The target is a DUF1703-containing protein from Desulfobacterales. The site is a face formed mostly by β-strands, where aliphatic side chains and tyrosines lie among loops and charged residues.

Target sequence: MVQGFLLAYLNVSDYYITQSESEMNKGYSDIYMEPFIAKYPDLKYAYLIELKYITRNDYSEAIQKQQIKDAKKQLDQYEKSDRVKNTLAHTQLKKIVLVYKGWELTYCEEYP

We start from a 74-residue minibinder that meets this face with two helices: NLPGETDEELFRRMLEAIRRSIRAVIRRALRRGASDDQLHRILMETVARIVGDALRLVEEGEDLAKLDAKYVNN

Co-folded model of the target and the binder:
């Protein structure tokens, strides 16, 4: 029996709105967990995880709703990339949105 | 921040610490014989905690090595 390891691959897509008189800061990042299928062909799942970070000062439910929409758009676009398509030939993709107010998790959704 | 480190560099270093922690949790679960469904549940329970811990360390100016101590070096 082969012991399987998943390779965690971070696809960093940071977006910061710089704090200035004319700008707003937003922080978010992506996590892509791609199975190392050449070594572990029996692993069923790949994961795309989008993290949205909202400072406590900026947080509102309206901003969170927009961040969720943006996260899903980004995840759906990443799913179509050549790298992820190659993985999907062997695995089922799980898409996950996490939103933080500071360090407090305020939204977690797995889809489809 | 480390001396001379931009906020962007700090966040990249935070993401690498998160990646190491998630990888360690996955490796441990697989060594214990976790099924794919068990691994999925472990990931859903722990990824959010790892990210929250990392964000707290960054916001409080604490050393990200504490994340490694909690999730990698046990």
């Amino acid at each position: 029996m082969v012991q399987g390891f998943l390779l965690a691959y971070l696809n960093v897509s940071d977006y910061y709105i710089t704090q200035s008189e004319s700008e707003m800061n937003k922080g978010y990042s992506d996590i892509y967990m791609e199975p190392f299928i050449a070594k572990y062909p029996d692993l069923k799942y790949a994961y795309l995880i989008e993290l949205k970070y909202i400072t406590r000062n900026d947080y509102s439910e309206a901003i969170q709703k927009q961040q969720i929409k943006d996260a899903k758009k980004q995840l759906d676009q990443y799913e179509k990339s050549d790298r992820v398509k190659n993985t999907l030939a062997h695995t089922q993709l799980k898409k996950i949105v996490l939103v933080y107010k500071g360090w407090e998790l305020t939204y977690c959704e797995e889809y489809p | 921040n480390l001396p001379g480190e931009t906020d962007e560099e700090l966040f990249r270093r935070m993401l690498e610490a998160i990646r190491r922690s998630i990888r360690a949790v996955i490796r441990r679960a697989l060594r214990r014989g976790a099924s794919d469904d068990q691994l999925h549940r472990i990931l859903m329970e722990t990824v959010a905690r790892i990210v929250g811990d990392a964000l707290r360390l960054v916001e409080e100016g604490e050393d990200l090595a504490k994340l490694d101590a909690k999730y990698v070096n046990n």

Every structure and binding effect described here is inferred by computation, and none has been observed experimentally.

In the starting model, binder helix 2 runs from target Lys44 and Tyr45 at one end to target Trp103 at the other, while helix 1 touches target Ser29 and Met33. Each mutant is made from, and compared with, the best design so far, which we call the parent sequence.

## Val51Met

Does the Val51Met mutant retain, exceed or fall short of the parent's binding? It is predicted to fall short. Binder Val51, in helix 2, rests against target Leu51 and Tyr100. Methionine keeps both and also reaches target Ile31, but the binder shifts, parting its Ile26 from target Met33 and its Val47 from target Ile49. The longer side chain probably needs more room than this spot offers, so valine stays.

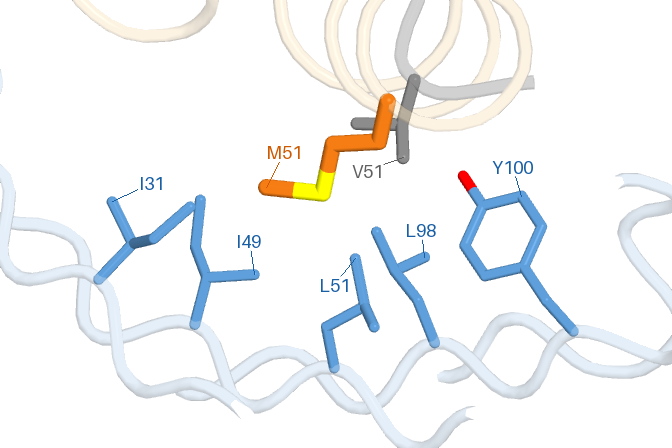
Val51Met beside target Ile31, Leu51 and Tyr100, with the old side chain in gray, the new one in orange and target residues in blue. Here and below, any dashes link polar atoms that lie close in one sampled model; the text counts only contacts that most of the models share.

## Ile26Phe

If we introduce Ile26Phe, should we expect the binder to improve? No, expect no meaningful change. Either side chain at this helix 1 position leans on target Met33. The pose moves and binder Val47 leaves target Ile49, but the ring finds no new steady partner. We keep the parent sequence.

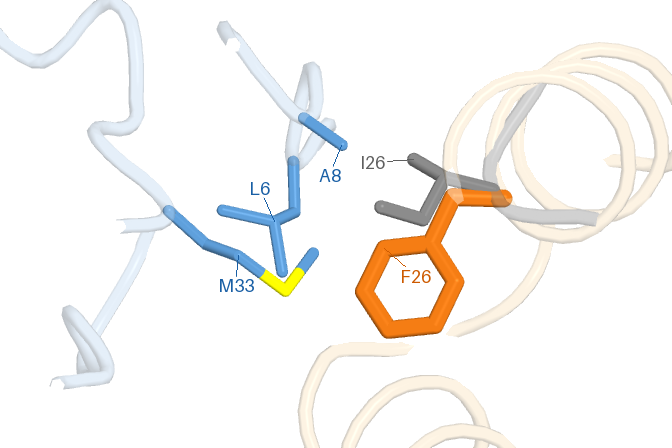
Ile26Phe near target Leu6, Ala8 and Met33, with the old binder laid onto the new pose.

## Glu60Asp

Suppose you are deciding whether to order Glu60Asp: does it bind better or worse? Neither, as predicted binding is about the same. Binder Glu60, in helix 2, only grazes target Trp103, and the shorter aspartate has no lasting partner. A shift in pose separates binder Ile22 from target Met33 and binder Glu59 from target Trp103, at little apparent cost. The swap is not kept.

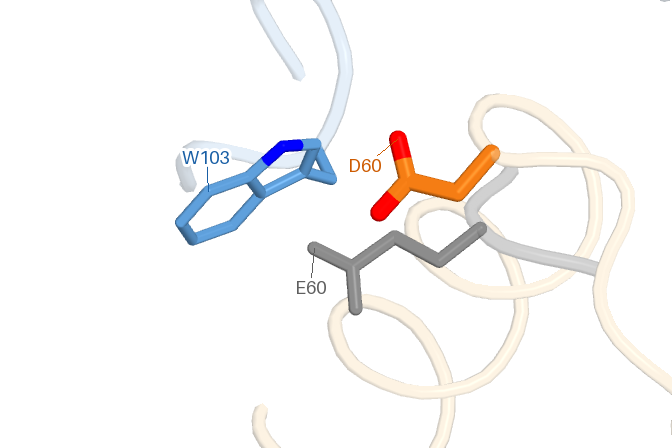
Glu60Asp beside target Trp103.

## Arg31Leu

Is Arg31Leu likely to strengthen binding? No, it is predicted to be neutral. Neither residue at this helix 1 position holds on to the target in this pose, which may be why removing the charge matters so little. Binder Leu15 loses touch with target Ser29, and the parent sequence stands.

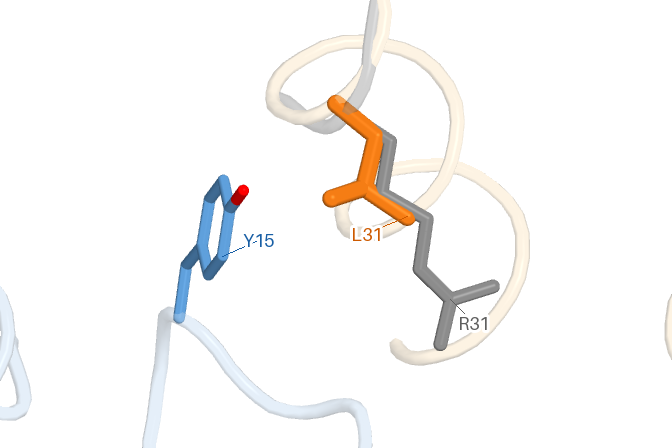
Arg31Leu near target Tyr15, with the old binder laid onto the new pose.

## Leu55His

Can you tell whether Leu55His improves or worsens binding? It worsens predicted binding greatly. Binder Leu55, in helix 2, nestles among target Tyr53, Tyr100 and Trp103. With histidine, the binder cannot be placed reliably, so we have no new contacts to trust. A reasonable inference is that this aromatic cluster suits leucine's shape and greasiness better than a polar ring. Leucine stays.

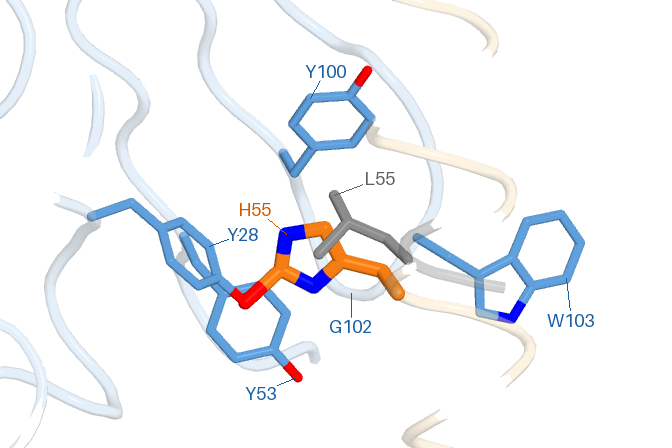
Leu55His with target Tyr53, Tyr100 and Trp103.

## Arg56His

If the Arg56His mutant were built, would it beat the parent sequence? Probably not; they are predicted to be even. Binder Arg56, in helix 2, lies against target Trp103, and histidine does the same, suggesting that this contact does not require arginine. Elsewhere, binder Phe11 meets target Gly27 while binder Val47 leaves target Ile49. We keep arginine.

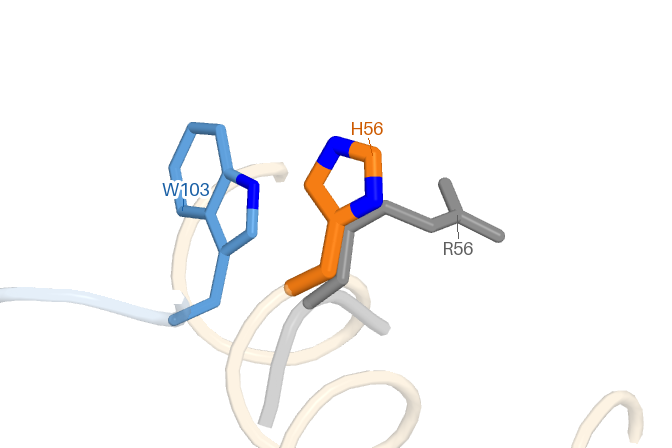
Arg56His beside target Trp103.

## His40Phe

Does His40Phe match, exceed or fall short of the parent's binding? In the prediction, it falls short. Binder His40, in helix 2, sits against target Tyr47 and Lys94 and hydrogen-bonds to target Glu110. Phenylalanine keeps the first two contacts but cannot make the bond, and the shifted pose takes binder Val47 off target Ile49. This partly polar patch seems to prefer a side chain that can hydrogen-bond. The swap is dropped.

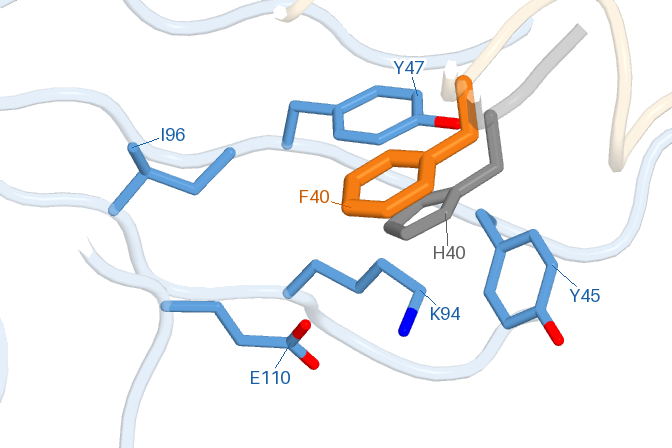
His40Phe among target Tyr47, Lys94 and Glu110.

## Ala48Pro

Should we expect an improvement from Ala48Pro? Yes, a large one is expected. Binder Ala48, in helix 2, touches target Leu105 and hydrogen-bonds through its backbone to target Tyr100. Proline preserves both interactions and adds target Leu98, while the binder resettles and its Val47 eases away from target Ile49.

Proline often disrupts a helix because it lacks a backbone amide hydrogen, but its carbonyl can still accept a hydrogen bond. Here the ring may fill hydrophobic space that alanine leaves open, or its rigidity may seat the helix better. This mutant becomes the parent sequence.

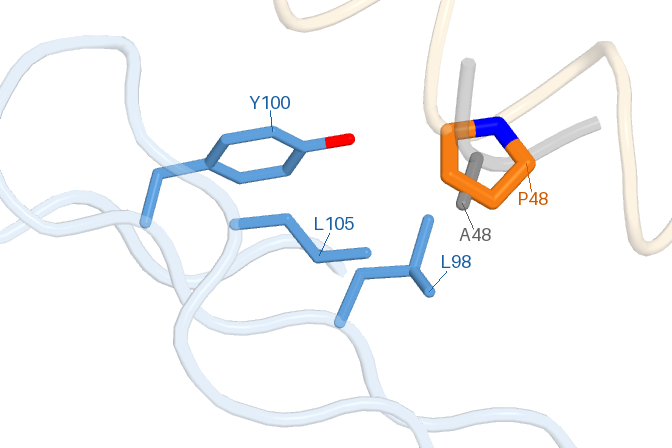
Ala48Pro with target Leu98, Tyr100 and Leu105.

## Val47Lys and Leu55Val

You are weighing an order for Val47Lys with Leu55Val: is binding better or worse? Worse; predicted binding drops sharply. In helix 2, binder Val47 now just brushes target Ile49, Leu98 and Tyr100, while binder Leu55 occupies the aromatic cluster. The mutant has no dependable bound arrangement. Lysine may bring a charge onto a greasy surface, and valine may be too short for the cluster, but we cannot divide the blame. Neither swap is kept.

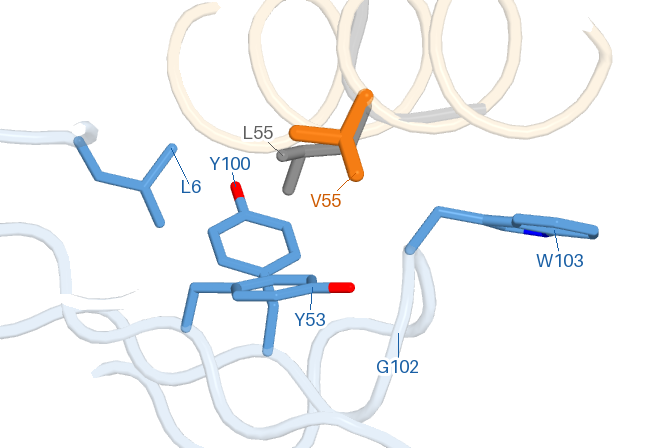
Leu55Val near target Tyr53, Tyr100 and Trp103, with the mutant laid onto the earlier design's pose.

## Ile18Thr and Leu55Tyr

Are Ile18Thr and Leu55Tyr together likely to strengthen binding? No, they are predicted to weaken it severely. Binder Ile18, in helix 1, has no regular target partner, whereas binder Leu55 has the aromatic cluster. The mutant's placement is too uncertain to read. Tyrosine could crowd the target's rings, and threonine could weaken the binder's own fold; either or both may matter. The parent sequence stands.

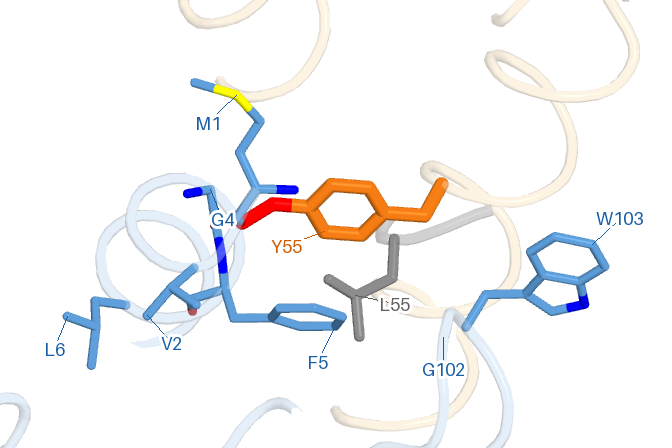
Leu55Tyr with target Val2, Phe5, Leu6 and Trp103.

## Ile22Tyr and Ile26Val

Does pairing Ile22Tyr with Ile26Val improve or worsen binding? It makes computed binding far worse. In helix 1, binder Ile22 skims target Ile31 and Met33, and binder Ile26 now rests on target Tyr16. The new tyrosine lies against target Leu10 and Val12 instead, and the valine hardly reaches target Ser13.

The shifted binder gains contacts with target Tyr15, Tyr47 and Glu109, but its Val51 comes off target Leu51. Reshaping helix 1 appears to disturb the seating of helix 2, though we cannot single out either swap. Both are dropped.

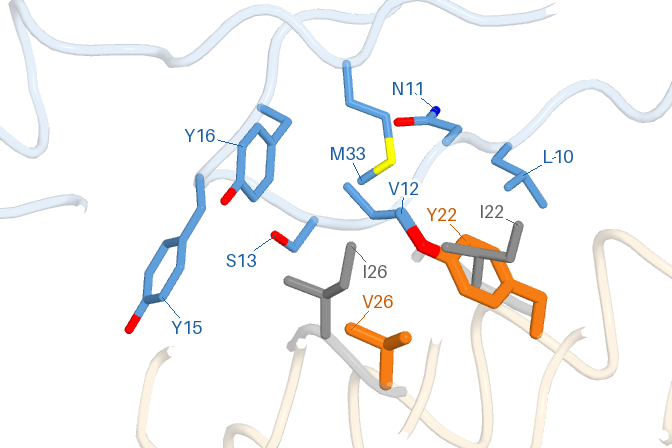
Ile22Tyr and Ile26Val with target Leu10, Val12, Ser13, Tyr16 and Met33.

## Leu39Arg

Would a Leu39Arg mutant outdo the parent sequence? Probably not; it is predicted to fall far short. Binder Leu39, in helix 2, presses against target Tyr16, whereas arginine only grazes target Leu43. As the pose changes, binder Ile26 meets target Val12 and binder His40 bonds to target Tyr47, but binder Val51 again loses target Leu51. Trading a hydrophobic contact for a long, charged side chain plausibly unseats the helix. Leucine stays.

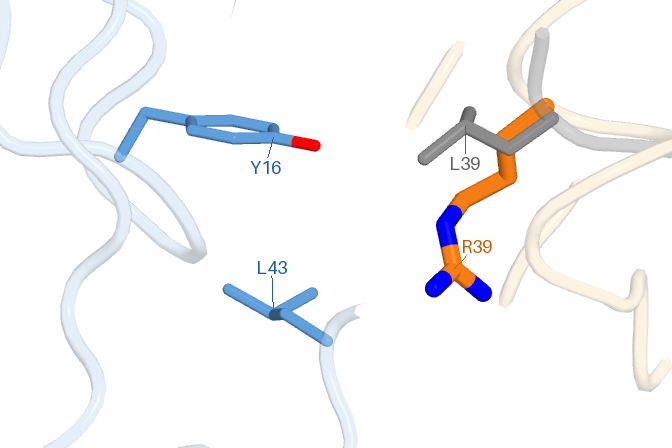
Leu39Arg near target Tyr16 and Leu43.

## Glu59Asp

Does Glu59Asp retain the parent's binding, exceed it or fall short? It is predicted to retain it. Binder Glu59, in helix 2, forms a salt bridge with target Arg56 and touches target Trp103. Aspartate does both, so the length of the acid seems unimportant. Binder Met44 also picks up target Glu109, without evident benefit. We keep glutamate.

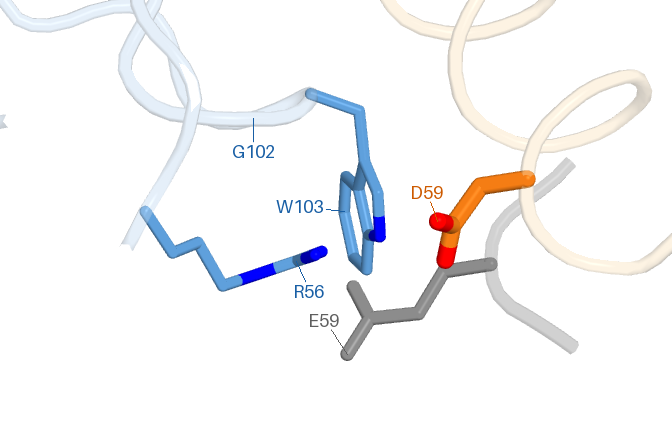
Glu59Asp with target Arg56, Gly102 and Trp103.

## His40Thr

If we make His40Thr, should the binder improve? Yes, improvement is expected. Threonine gives up histidine's hydrogen bond to target Glu110 but stays against target Tyr47 and Lys94, and it bonds to Tyr47 through both side chain and backbone. Binder Arg19 also gains contact with target Thr18.

Recall that phenylalanine loses the same Glu110 bond and supplies no replacement. Together, the results suggest that hydrogen bonding matters here even though the partner can change. The parent sequence now carries Thr40 and Pro48.

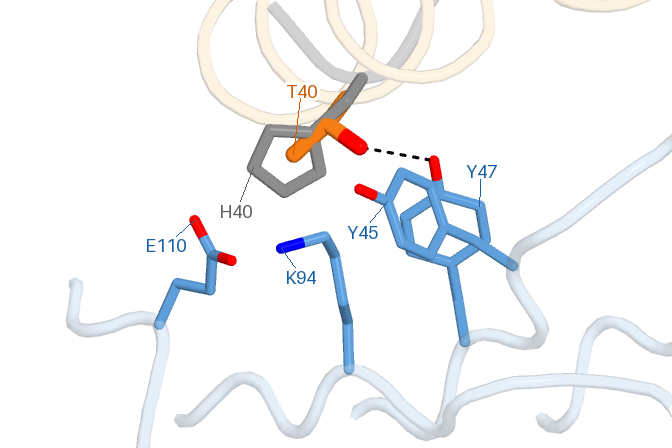
His40Thr among target Tyr45, Tyr47, Lys94 and Glu110.

## Arg19Ile

Before ordering Arg19Ile, would you bet on better or worse binding? Worse; modelled binding falls a long way. Binder Arg19, in helix 1, lies along target Thr18 and Gln19 and hydrogen-bonds to target Ser20. Isoleucine trades all of that for target Leu10.

Binder Arg23 and Ile26 now meet target Val12, and binder Met44 meets target Cys108, while helix 1 lets go of target Met24, Ser29 and Ile31. That helix may have lost a polar anchor. The parent sequence is unchanged.

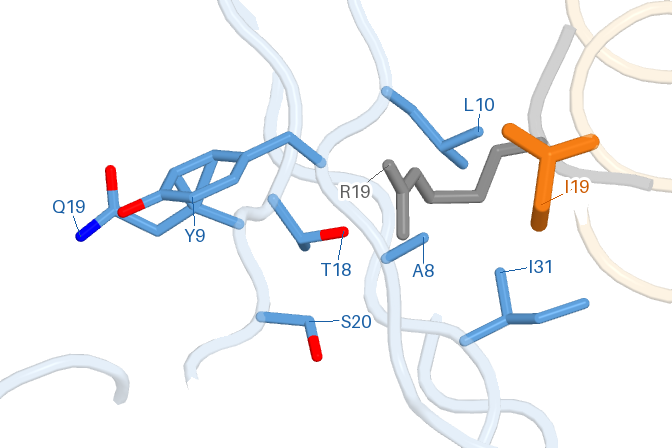
Arg19Ile with target Leu10, Thr18, Gln19 and Ser20.

## Arg19Ile and Arg23Gln

Is Arg19Ile combined with Arg23Gln likely to strengthen binding? Yes, that is the prediction. In helix 1, binder Arg23 forms a salt bridge with target Asp14; glutamine instead hydrogen-bonds to target Thr18 and the backbone of target Tyr16. Binder Ile19 now rests on Thr18. Binder Asp7 and Phe11 gain target Met24 and Tyr53, respectively, while contacts with target Ser29, Ile31 and Glu110 lapse.

Only Arg23Gln separates this mutant from the previous one, so it accounts for the turnaround when Ile19 is present. Its amide plausibly supplies a replacement anchor, though we do not know its effect alone. Both swaps join the parent sequence.

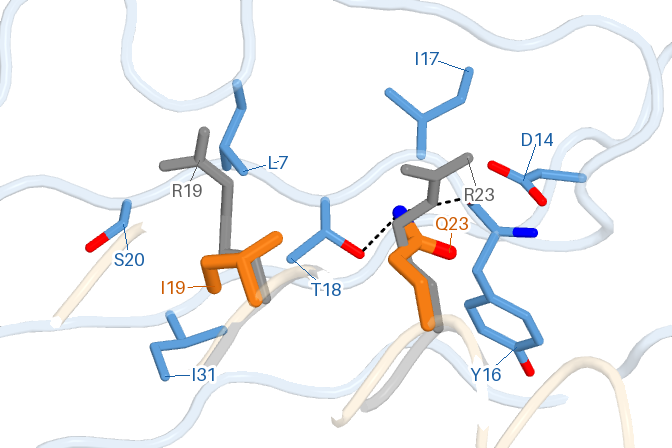
Arg19Ile and Arg23Gln with target Asp14, Tyr16, Thr18 and Ser20.

## Ile22Val

Can you say whether Ile22Val helps or hurts binding? Neither; it looks neutral in the model. Binder Ile22 makes only glancing contact with target Ile31 and Met33, and valine still brushes Met33, so trimming it probably sacrifices little. Other helix 1 residues gain target Phe5 and Leu7, while binder Phe11 leaves target Ser22. We keep isoleucine.

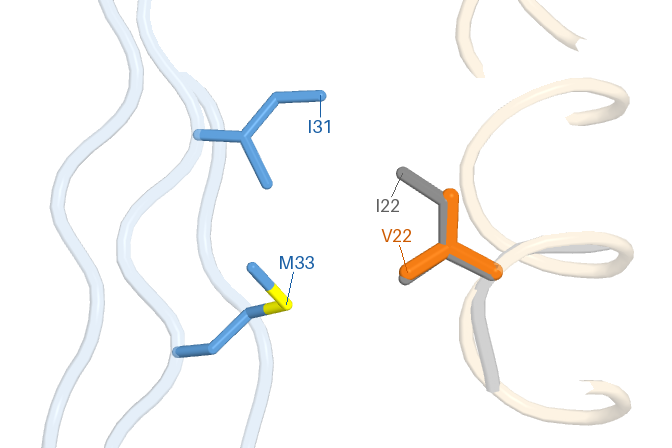
Ile22Val near target Ile31 and Met33.

## Asp36Ser and Met44Leu

Assuming we built Asp36Ser with Met44Leu, would it beat the parent sequence? Probably not; expect them to be even. Both positions are in helix 2. Serine keeps aspartate's hydrogen bond to the backbone of target Lys44 and its contacts with target Lys44 and Tyr45, but loses target Leu43. Leucine, like methionine, sits on target Ile96, and it adds target Glu110. Each seems to preserve the main job, although opposing effects could cancel. Neither is carried forward.

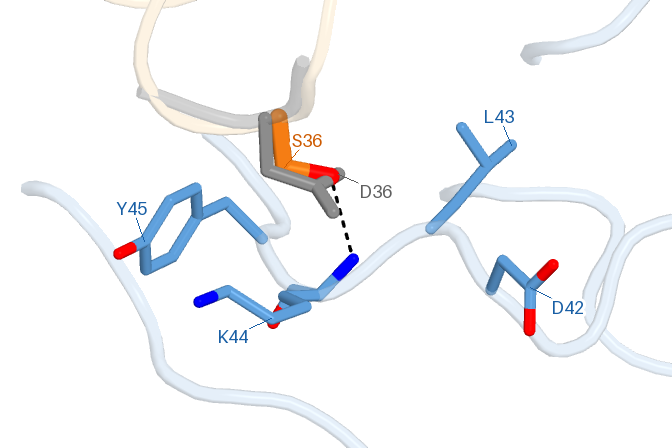
Asp36Ser beside target Asp42, Leu43, Lys44 and Tyr45.

## Gly52Phe

Does Gly52Phe equal, surpass or fall short of the parent's binding? It is computed to fall far short. Binder Gly52, in helix 2, lies just within reach of target Tyr100 and Trp103. With phenylalanine, no trustworthy placement emerges. Glycine probably leaves clearance for those rings that a bulky side chain would take away. The swap is dropped.

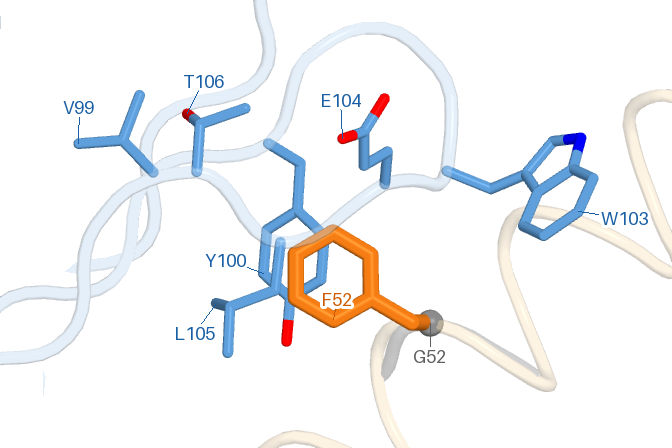
Gly52Phe near target Tyr100, Trp103 and Leu105, with the mutant laid onto the earlier design's pose.

## What does this target want?

The best design in the series carries Arg19Ile, Arg23Gln, His40Thr and Ala48Pro. Its predicted binding is far better than that of the starting design, and its interface is modelled with confidence.

Final sequence: NLPGETDEELFRRMLEAIIRSIQAVIRRALRRGASDDQLTRILMETVPRIVGDALRLVEEGEDLAKLDAKYVNN

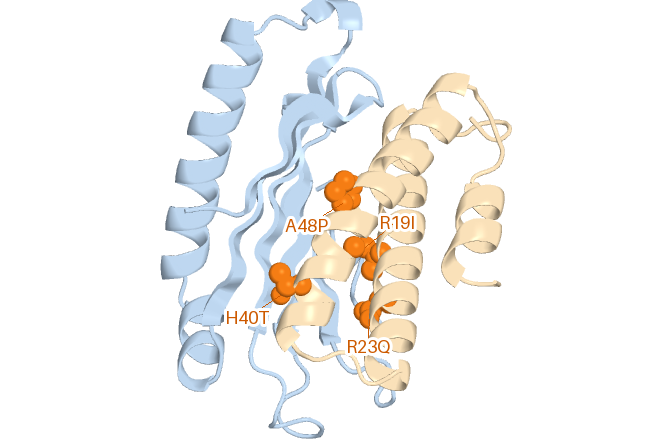
The whole final complex, with the target in pale blue, the binder in pale orange and the side chains that differ from the start as orange spheres.

The predictions favor a closely fitted hydrophobic stretch on binder helix 2: Pro48 against target Leu98 and Leu105, Val51 against target Leu51 and Tyr100, and Leu55 among target Tyr53, Tyr100 and Trp103. They also favor glycine at binder position 52, and leucine at position 39 to meet target Tyr16.

Around that stretch, they favor well-placed hydrogen bonds. Binder Thr40 bonds to target Tyr47, and binder Gln23, paired with Ile19, ties helix 1 to target Tyr16 and Thr18. There is more latitude toward the ends of the helix 2 contact surface, where either acid at binder position 59 reaches target Arg56, histidine serves at binder position 56, and serine at position 36 is tolerated alongside leucine at 44.

The predictions argue against extra bulk at binder positions 51 and 52, histidine at 55, arginine at 39, phenylalanine at 40, and isoleucine at 19 without glutamine at 23. Overall, they favor compact nonpolar side chains where the helix lies close to the target, with polar groups where the target offers a partner.